Biochemist: Our target is a halobacterial output domain-containing protein from Haloprofundus, possibly just one domain of it, and the binder is a nanobody.

The target sequence: MDDSAAALSESAVHAARWDESTPPSTAAAVAVAEAKGVDPTEMKQLYRFVDPDALDALFVDRSAASVAFGLSGYEVLVTSAGDVFVFDEHTERVR

The starting nanobody: DVQLVESGGGLVQPGGSLRLSCAASGFTSGIVAPGWFRQAPGKEREFIGAIAIRTGQTFYAVSVKGRFTISRDNSKNTLYLQMNSLRPEDTAVYYCAADEKGRRPGDFKRYWGQGTLVTVSS

A model of the two together, with the target as the first chain:
């Protein structure tokens, strides 16, 4: 019943990592841009929909173990362990 | 000065619902992501969720996604946590928190409320 993050990782259409040189907000934006097939120079358009300060604040002290949110038609999962998983929103709407 | 005061905790049966409130005062324009944490006895404090003030986007811990909903009343500067389908393992002290941007990019200061107890009894 637990390990729902592991089950979600097997369903991801794209995966990436964040670390001290690539904060969660950057990693999530890049991962979604790659899943969407857009040019990296258009990454700033994604920040209109997610506040990078808000997302990055959640991970500063390890207190946010895993968070999920929507970005540009995708569901994104970010973990404190450095994972970023991107899921196609349409798979959740098939029900 | 930033102050956060939680209310709405109490005893509830498994499967029940409860709504917590967090009255905030002293917020500056630098506050970015108020939210909720909890701490069960003998465990480390656990992130529940947050709401970005600028965009209204919500973020949830995987453990509560689909059961808990965060909302904000802009007119009263009040943050809410709606908890549904409660389980005994949701028993904890629930804390409201807010992060304020510091002077440097990426620097944040976190403020905490005193907590409100939620007990889910089988």
């Amino acid at each position: 019943m637990d390990d729902s993050a592991a089950a979600l990782s097997e369903s991801a259409v794209h995966a990436a990592r964040w670390d001290e040189s690539t904060p969660p907000s950057t990693a999530a934006a890049v991962a979604v841009a790659e899943a969407k097939g857009v040019d990296p120079t258009e990454m700033k358009q994604l920040y209109r929909f997610v506040d990078p300060d808000a997302l990055d604040a959640l991970f500063v002290d390890r207190s946010a173990a895993s968070v999920a949110f929507g970005l540009s038609g995708y569901e994104v999962l970010v973990t404190s362990a450095g994972d970023v998983f991107v899921f196609d929103e349409h798979t959740e709407r098939v029900r | 000065d930033v102050q956060l005061v939680e209310s709405g905790g109490g005893l509830v049966q498994p499967g029940g619902s409860l709504r917590l409130s967090c009255a905030a005062s002293g917020f500056t324009s630098g506050i970015v992501a108020p939210g909720w944490f909890r701490q069960a006895p003998g465990k480390e404090r656990e992130f529940i969720g947050a709401i970005a003030i600028r965009t209204g986007q919500t973020f949830y811990a995987v453990s509560v996604k689909g059961r808990f909903t965060i909302s904000r009343d802009n007119s009263k500067n009040t943050l809410y946590l709606q908890m549904n389908s409660l389980r005994p393992e949701d028993t904890a002290v629930y804390y409201c928190a807010a992060d304020e941007k510091g002077r440097r990019p990426g620097d944040f200061k976190r403020y905490w409320g005193q907590g409100t107890l939620v007990t889910v009894s089988s």

What does the site look like?

Structural biologist: It spans helical, loop and strand residues, mixing hydrophobic side chains with acidic ones. All structures and binding effects here are computed predictions, with no laboratory measurement behind them. Numbering runs sequentially along each chain rather than by an antibody scheme.

Biochemist: With the starting design as the baseline, what do F59V and R110E do together?

Structural biologist: The mutant ranks far worse. Binder Phe59, in CDR2, lies against the target's Val50, Leu55, Leu58, Val67 and Phe69, while Arg110, in CDR3, forms a salt bridge with target Asp61. Lost hydrophobic contact and charge repulsion could both hurt, but the mutant has no reliable pose to inspect.

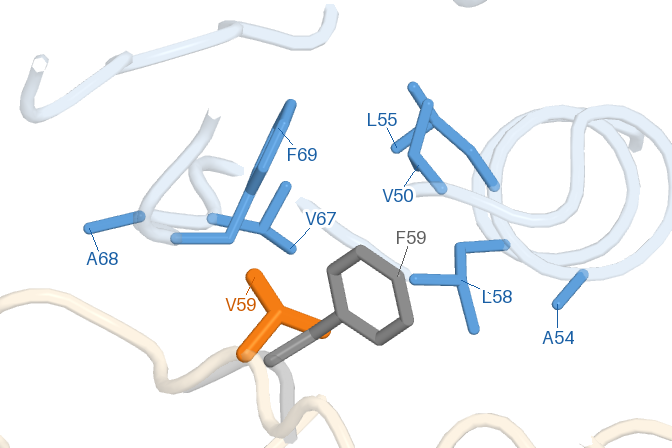
F59V overlaid on the baseline pose near target Leu55, Val67 and Phe69, with the old side chain gray, the new one orange and target residues blue. Throughout, dashed lines are the polar contacts of just the one model drawn; some don't hold up in repeat predictions, and the text doesn't count them.

Biochemist: What about A50L with D99Y?

Structural biologist: It ranks about the same, so neither is kept. Leu50 in CDR2 gains contact with target Ala54 and Leu58, and Tyr99 in CDR3 reaches target Leu58 as well as Ala57. Losses elsewhere, including binder Phe59's contact with that leucine, may cancel the gains.

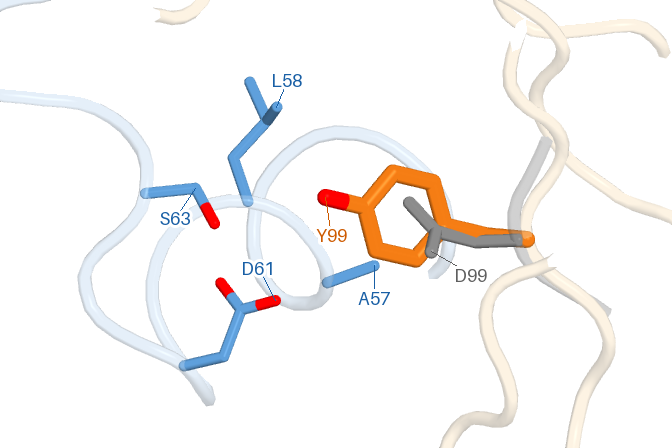
D99Y beside target Ala57, Leu58, Asp61 and Ser63.

Biochemist: And A52Y?

Structural biologist: That ranks far worse. This CDR2 alanine only grazes target Asp51 and Ala54. The mutant cannot be placed with confidence, plausibly because a ring has no room there.

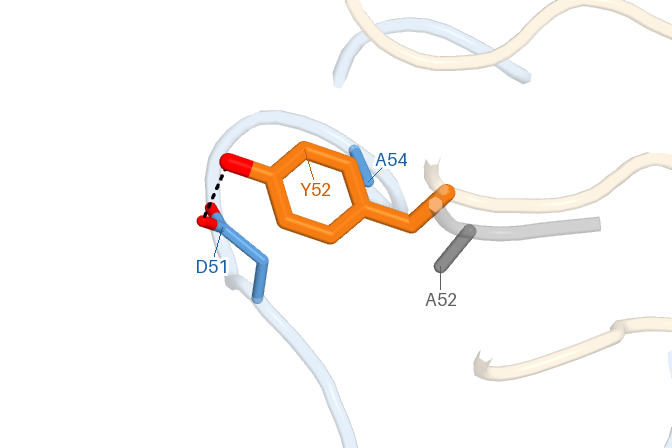
A52Y beside target Asp51 and Ala54.

Biochemist: How does A33D fare in CDR1?

Structural biologist: It also ranks far worse. Binder Ala33 rests on target Ala54. No dependable pose emerges, but aspartate would probably bury a charge close to target Asp51 and Asp53.

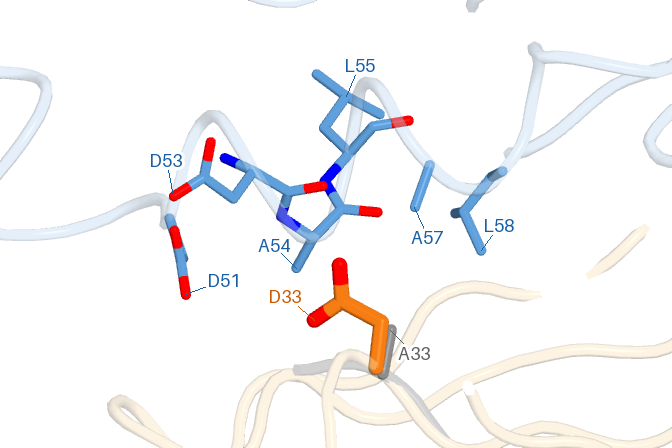
A33D overlaid on the baseline pose near target Asp51, Asp53 and Ala54.

Biochemist: What does D99V do?

Structural biologist: The ranking is essentially unchanged, and the baseline stays. Valine touches target Ala57 just as aspartate does. Binder Arg54 loses a hydrogen bond to the target's Tyr47 backbone, and binder Phe108 leaves target Asp53, with little apparent net effect.

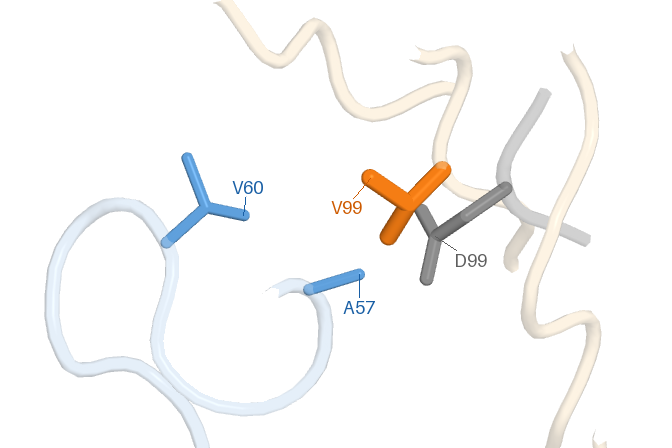
D99V beside target Ala57 and Val60.

Biochemist: And F59I with R110I?

Structural biologist: The pair ranks far worse, with no trustworthy pose. Isoleucine may not cover the patch under binder Phe59, and at 110 it cannot reproduce arginine's polar bonds to target Ala57, Asp61 and Ser63. The two effects cannot be separated.

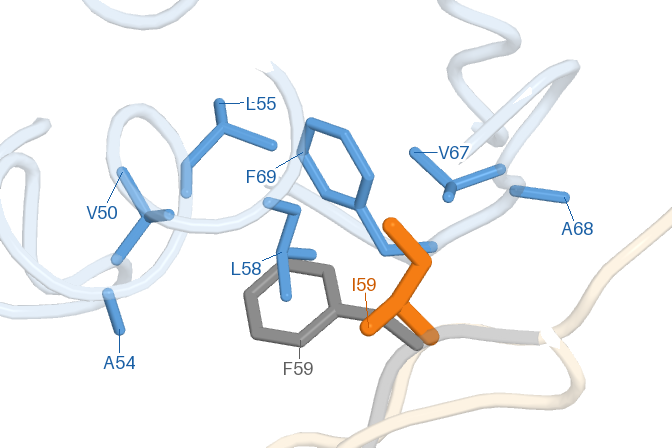
F59I overlaid on the baseline pose near target Leu55, Leu58 and Phe69.

Biochemist: What happens with A52S and T58L, both in CDR2?

Structural biologist: This mutant ranks better and becomes the baseline. Binder Ser52 hydrogen-bonds to target Asp51, which alanine hardly reaches. Binder Leu58, like the threonine before it, only brushes target Ala68 and Phe69. A small hydroxyl suits a neighboring carboxylate, although neither replacement is tested alone.

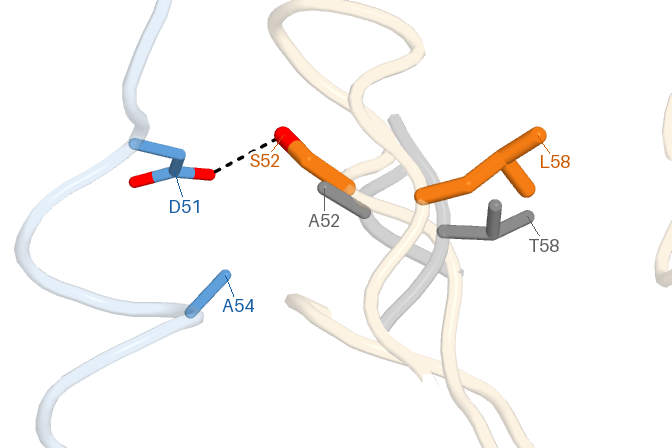
The A52S, T58L mutant near target Asp51 and Ala54.

Biochemist: What about T55E on that baseline?

Structural biologist: It ranks worse. Thr55 in CDR2 sits at the fringe of target Asp51. Glutamate also approaches target Arg48 but forms no salt bridge, so repulsion from the aspartate may dominate.

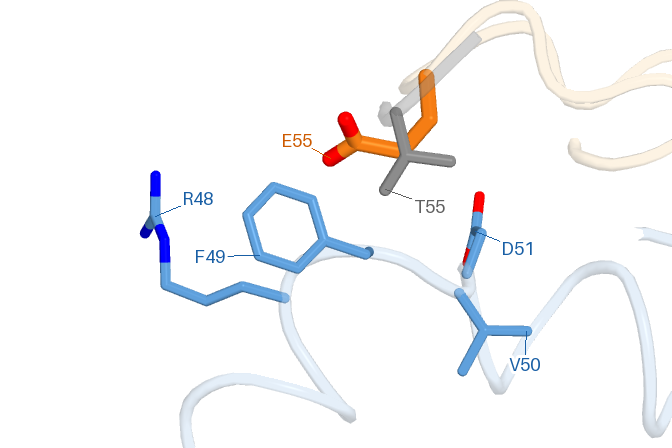
T55E beside target Arg48, Phe49 and Asp51.

Biochemist: And Q57L, in the same loop?

Structural biologist: It ranks better and is carried forward. Glutamine's hydrogen bond to the target's Gly70 backbone gives way to leucine nestling against target Phe49, Val50 and Phe69. Binder Arg54 and Thr55 also gain hydrogen bonds to the backbone of target Arg48 and Phe49, respectively. Covering this hydrophobic patch seems to settle the loop.

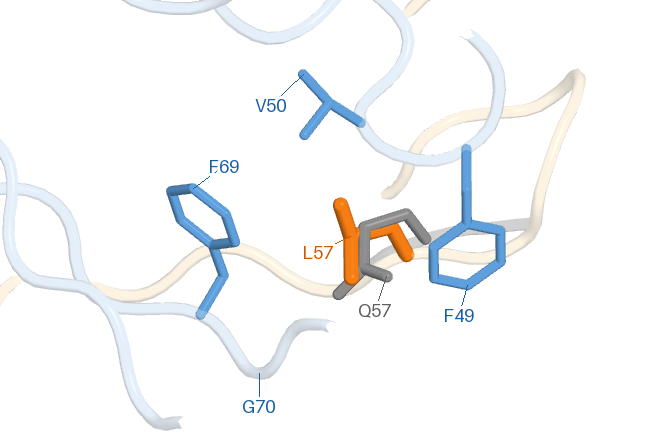
Q57L beside target Phe49, Val50, Phe69 and Gly70.

Biochemist: How do P34T and R110F fare together?

Structural biologist: They rank far worse. Binder Phe110 gives up arginine's bonds to target Asp61 and Ser63 and merely skims Ala57. Position 34 in CDR1 makes no consistent target contact either way, though losing proline might alter the loop's shape.

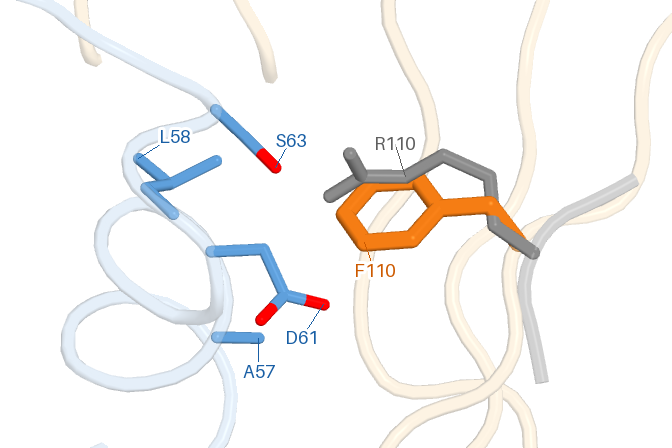
R110F beside target Ala57, Asp61 and Ser63.

Biochemist: What does L57K do?

Structural biologist: Lysine ranks worse. It still lies along target Val50 and Phe69 and hydrogen-bonds to the Gly70 backbone, but both it and binder Thr55 lose target Phe49. That suggests engaging this ring is worth more than the backbone bond.

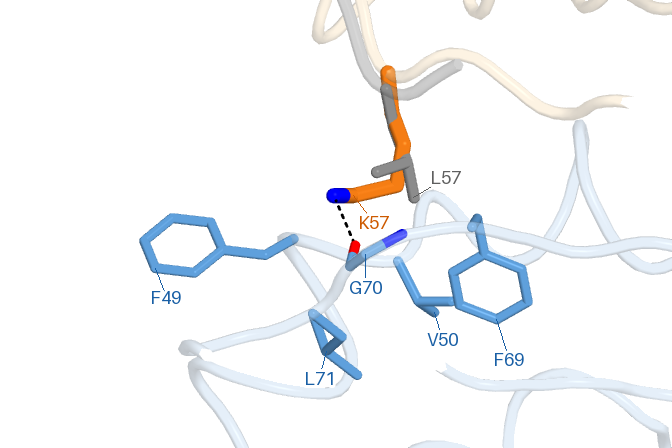
L57K beside target Phe49, Val50, Phe69 and Gly70.

Biochemist: And G30S with R110F?

Structural biologist: The combination ranks worse. Position 30 in CDR1 has no lasting target contact before or after. Binder Phe110 again forfeits the bonds to target Asp61 and Ser63 for little in return, which may contribute.

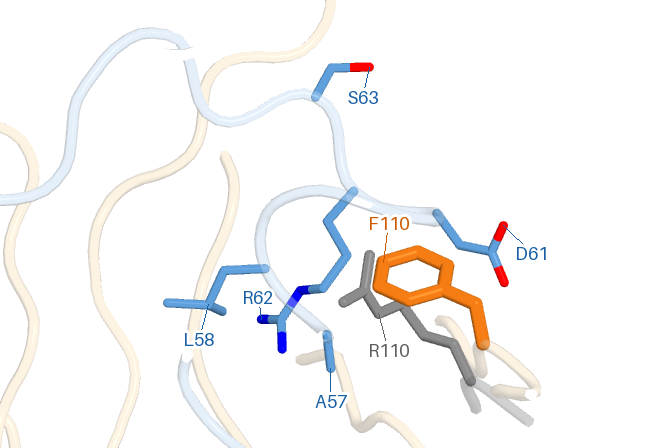
R110F beside target Asp61, Arg62 and Ser63.

Biochemist: What about L57Q with D99V?

Structural biologist: This ranks worse too. Binder Gln57 only skirts the patch that leucine covers, and binder Arg54 and Thr55 lose their bonds to the target backbone. Binder Val99, like aspartate in this baseline, scarcely meets target Ala57, so position 57 is the likelier cause, consistent with Q57L alone.

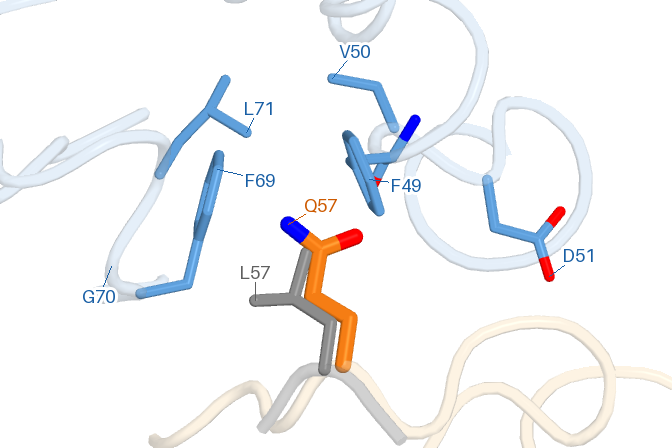
L57Q beside target Phe49, Val50 and Phe69.

Biochemist: And D99I with R110F?

Structural biologist: Together they rank better, and both join the baseline. Binder Ile99 sits against target Ala57, which aspartate hardly touches. Binder Phe110 makes only glancing contact in place of arginine's polar bonds, and binder Arg54 loses its salt bridge to target Asp51, so the contacts explain the gain poorly. Perhaps removing Arg110 is tolerated when the binder's acidic Asp99 goes too, since both earlier R110F mutants retain it.

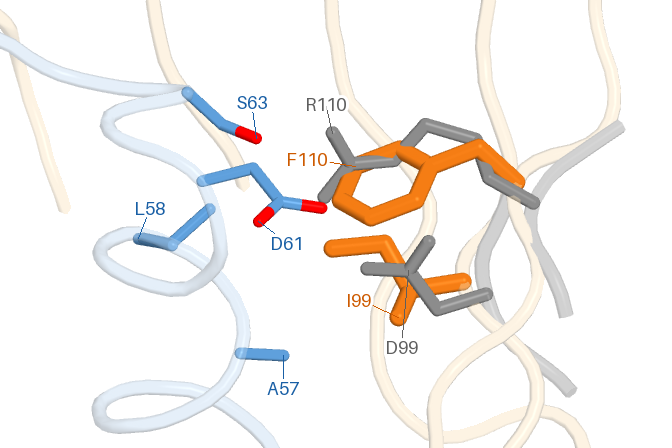
R110F and D99I beside target Ala57, Leu58, Asp61 and Ser63.

Biochemist: How does F59L with I99D compare?

Structural biologist: It ranks far worse and yields no convincing pose. Binder Phe59 now spans target Ala54, Leu55, Leu58, Val67 and Phe69. Leucine may cover too little of that, while aspartate returns a charge beside target Ala57.

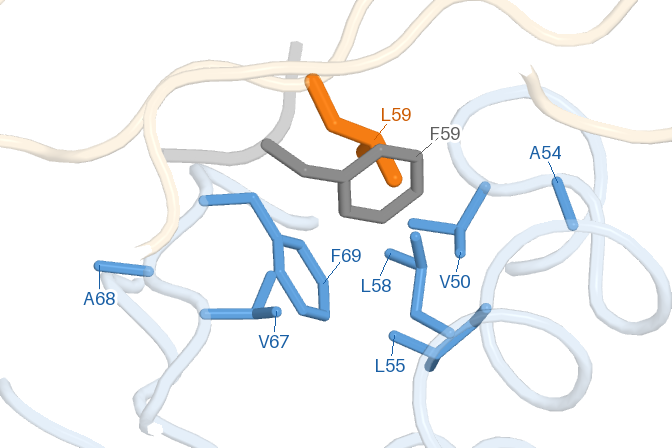
F59L beside target Leu55, Leu58, Val67 and Phe69.

Biochemist: What about S52R with I99E?

Structural biologist: That mutant ranks far worse, and its placement is uncertain. Arginine might complement target Asp51, serine's partner, but like tyrosine it is probably too bulky here. Glutamate also puts a charge where isoleucine meets target Ala57.

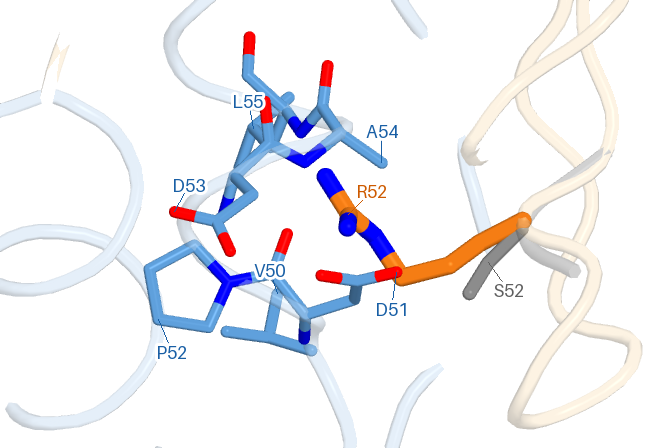
S52R overlaid on the baseline pose near target Asp51, Asp53 and Ala54.

Biochemist: And F59V with K101H?

Structural biologist: The result ranks far worse. Binder Val59 keeps target Leu58, Val67 and Phe69 but loses Ala54 and Leu55, and binder Leu57 slips off target Phe49. In CDR3, His101 trades lysine's salt bridge with target Asp53 for a hydrogen bond. A new backbone bond between binder Val62 and target Ser66 apparently cannot compensate.

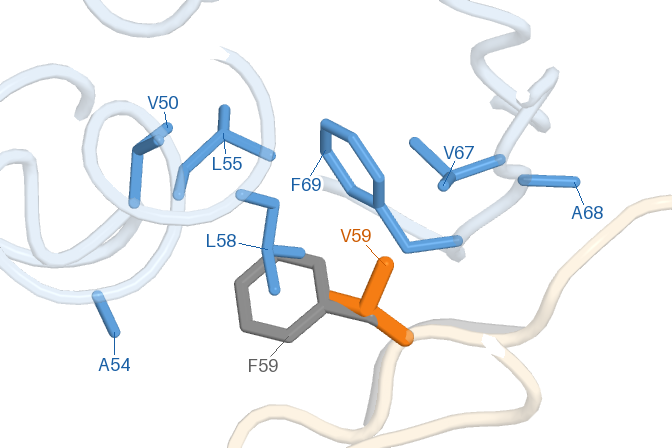
F59V beside target Ala54, Leu55, Leu58 and Phe69.

Biochemist: What does F59T do alone?

Structural biologist: It ranks far worse, with no reliable pose. This isolates position 59: small, polar threonine presumably cannot bridge the target's helix and strand as the ring does.

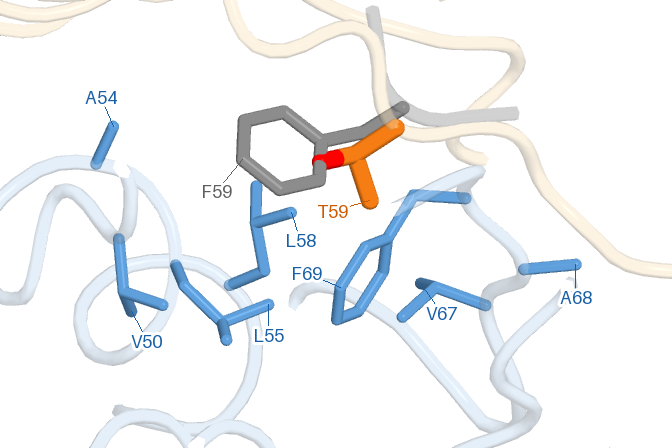
F59T beside target Leu55, Leu58, Val67 and Phe69.

Biochemist: Which design is best overall?

Structural biologist: The one carrying A52S, Q57L, T58L, D99I and R110F. It ranks far better than the start, and its interface is predicted with confidence.

Its sequence: DVQLVESGGGLVQPGGSLRLSCAASGFTSGIVAPGWFRQAPGKEREFIGAISIRTGLLFYAVSVKGRFTISRDNSKNTLYLQMNSLRPEDTAVYYCAAIEKGRRPGDFKFYWGQGTLVTVSS

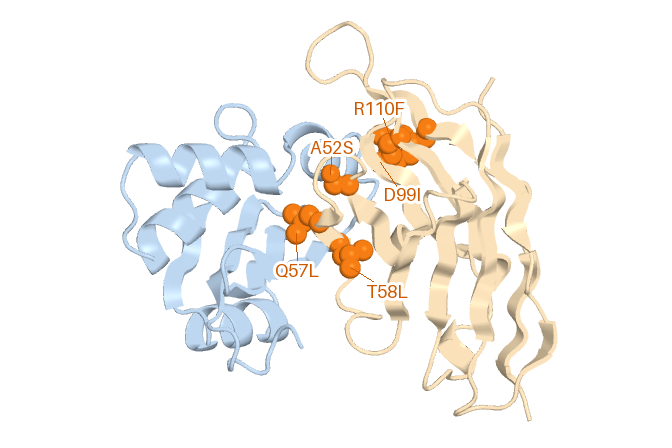
The whole final complex, with the target pale blue, the binder pale orange and side chains that differ from the start as orange spheres.

Biochemist: So what does this target want from a binder?

Structural biologist: The predictions favor a hydrophobic center, with binder Phe59 across the target's helix and strand and binder Leu57 against target Phe49, Val50 and Phe69. Around it, they favor a small hydrogen-bond donor at binder position 52 for target Asp51, and binder Ile99 and Phe110 as a pair.

The modelled interface also retains salt bridges from binder Lys101 and Lys65 to target Asp53 and Glu75, a backbone bond from binder Tyr60 to target Ala68, and packing by binder Phe47 and Phe108, though none is tested in isolation.

On the binder, the predictions argue against shrinking Phe59, bulky residues at 52, acidic ones at 33 or 55, polar ones at 57, and replacing Arg110 while Asp99 remains.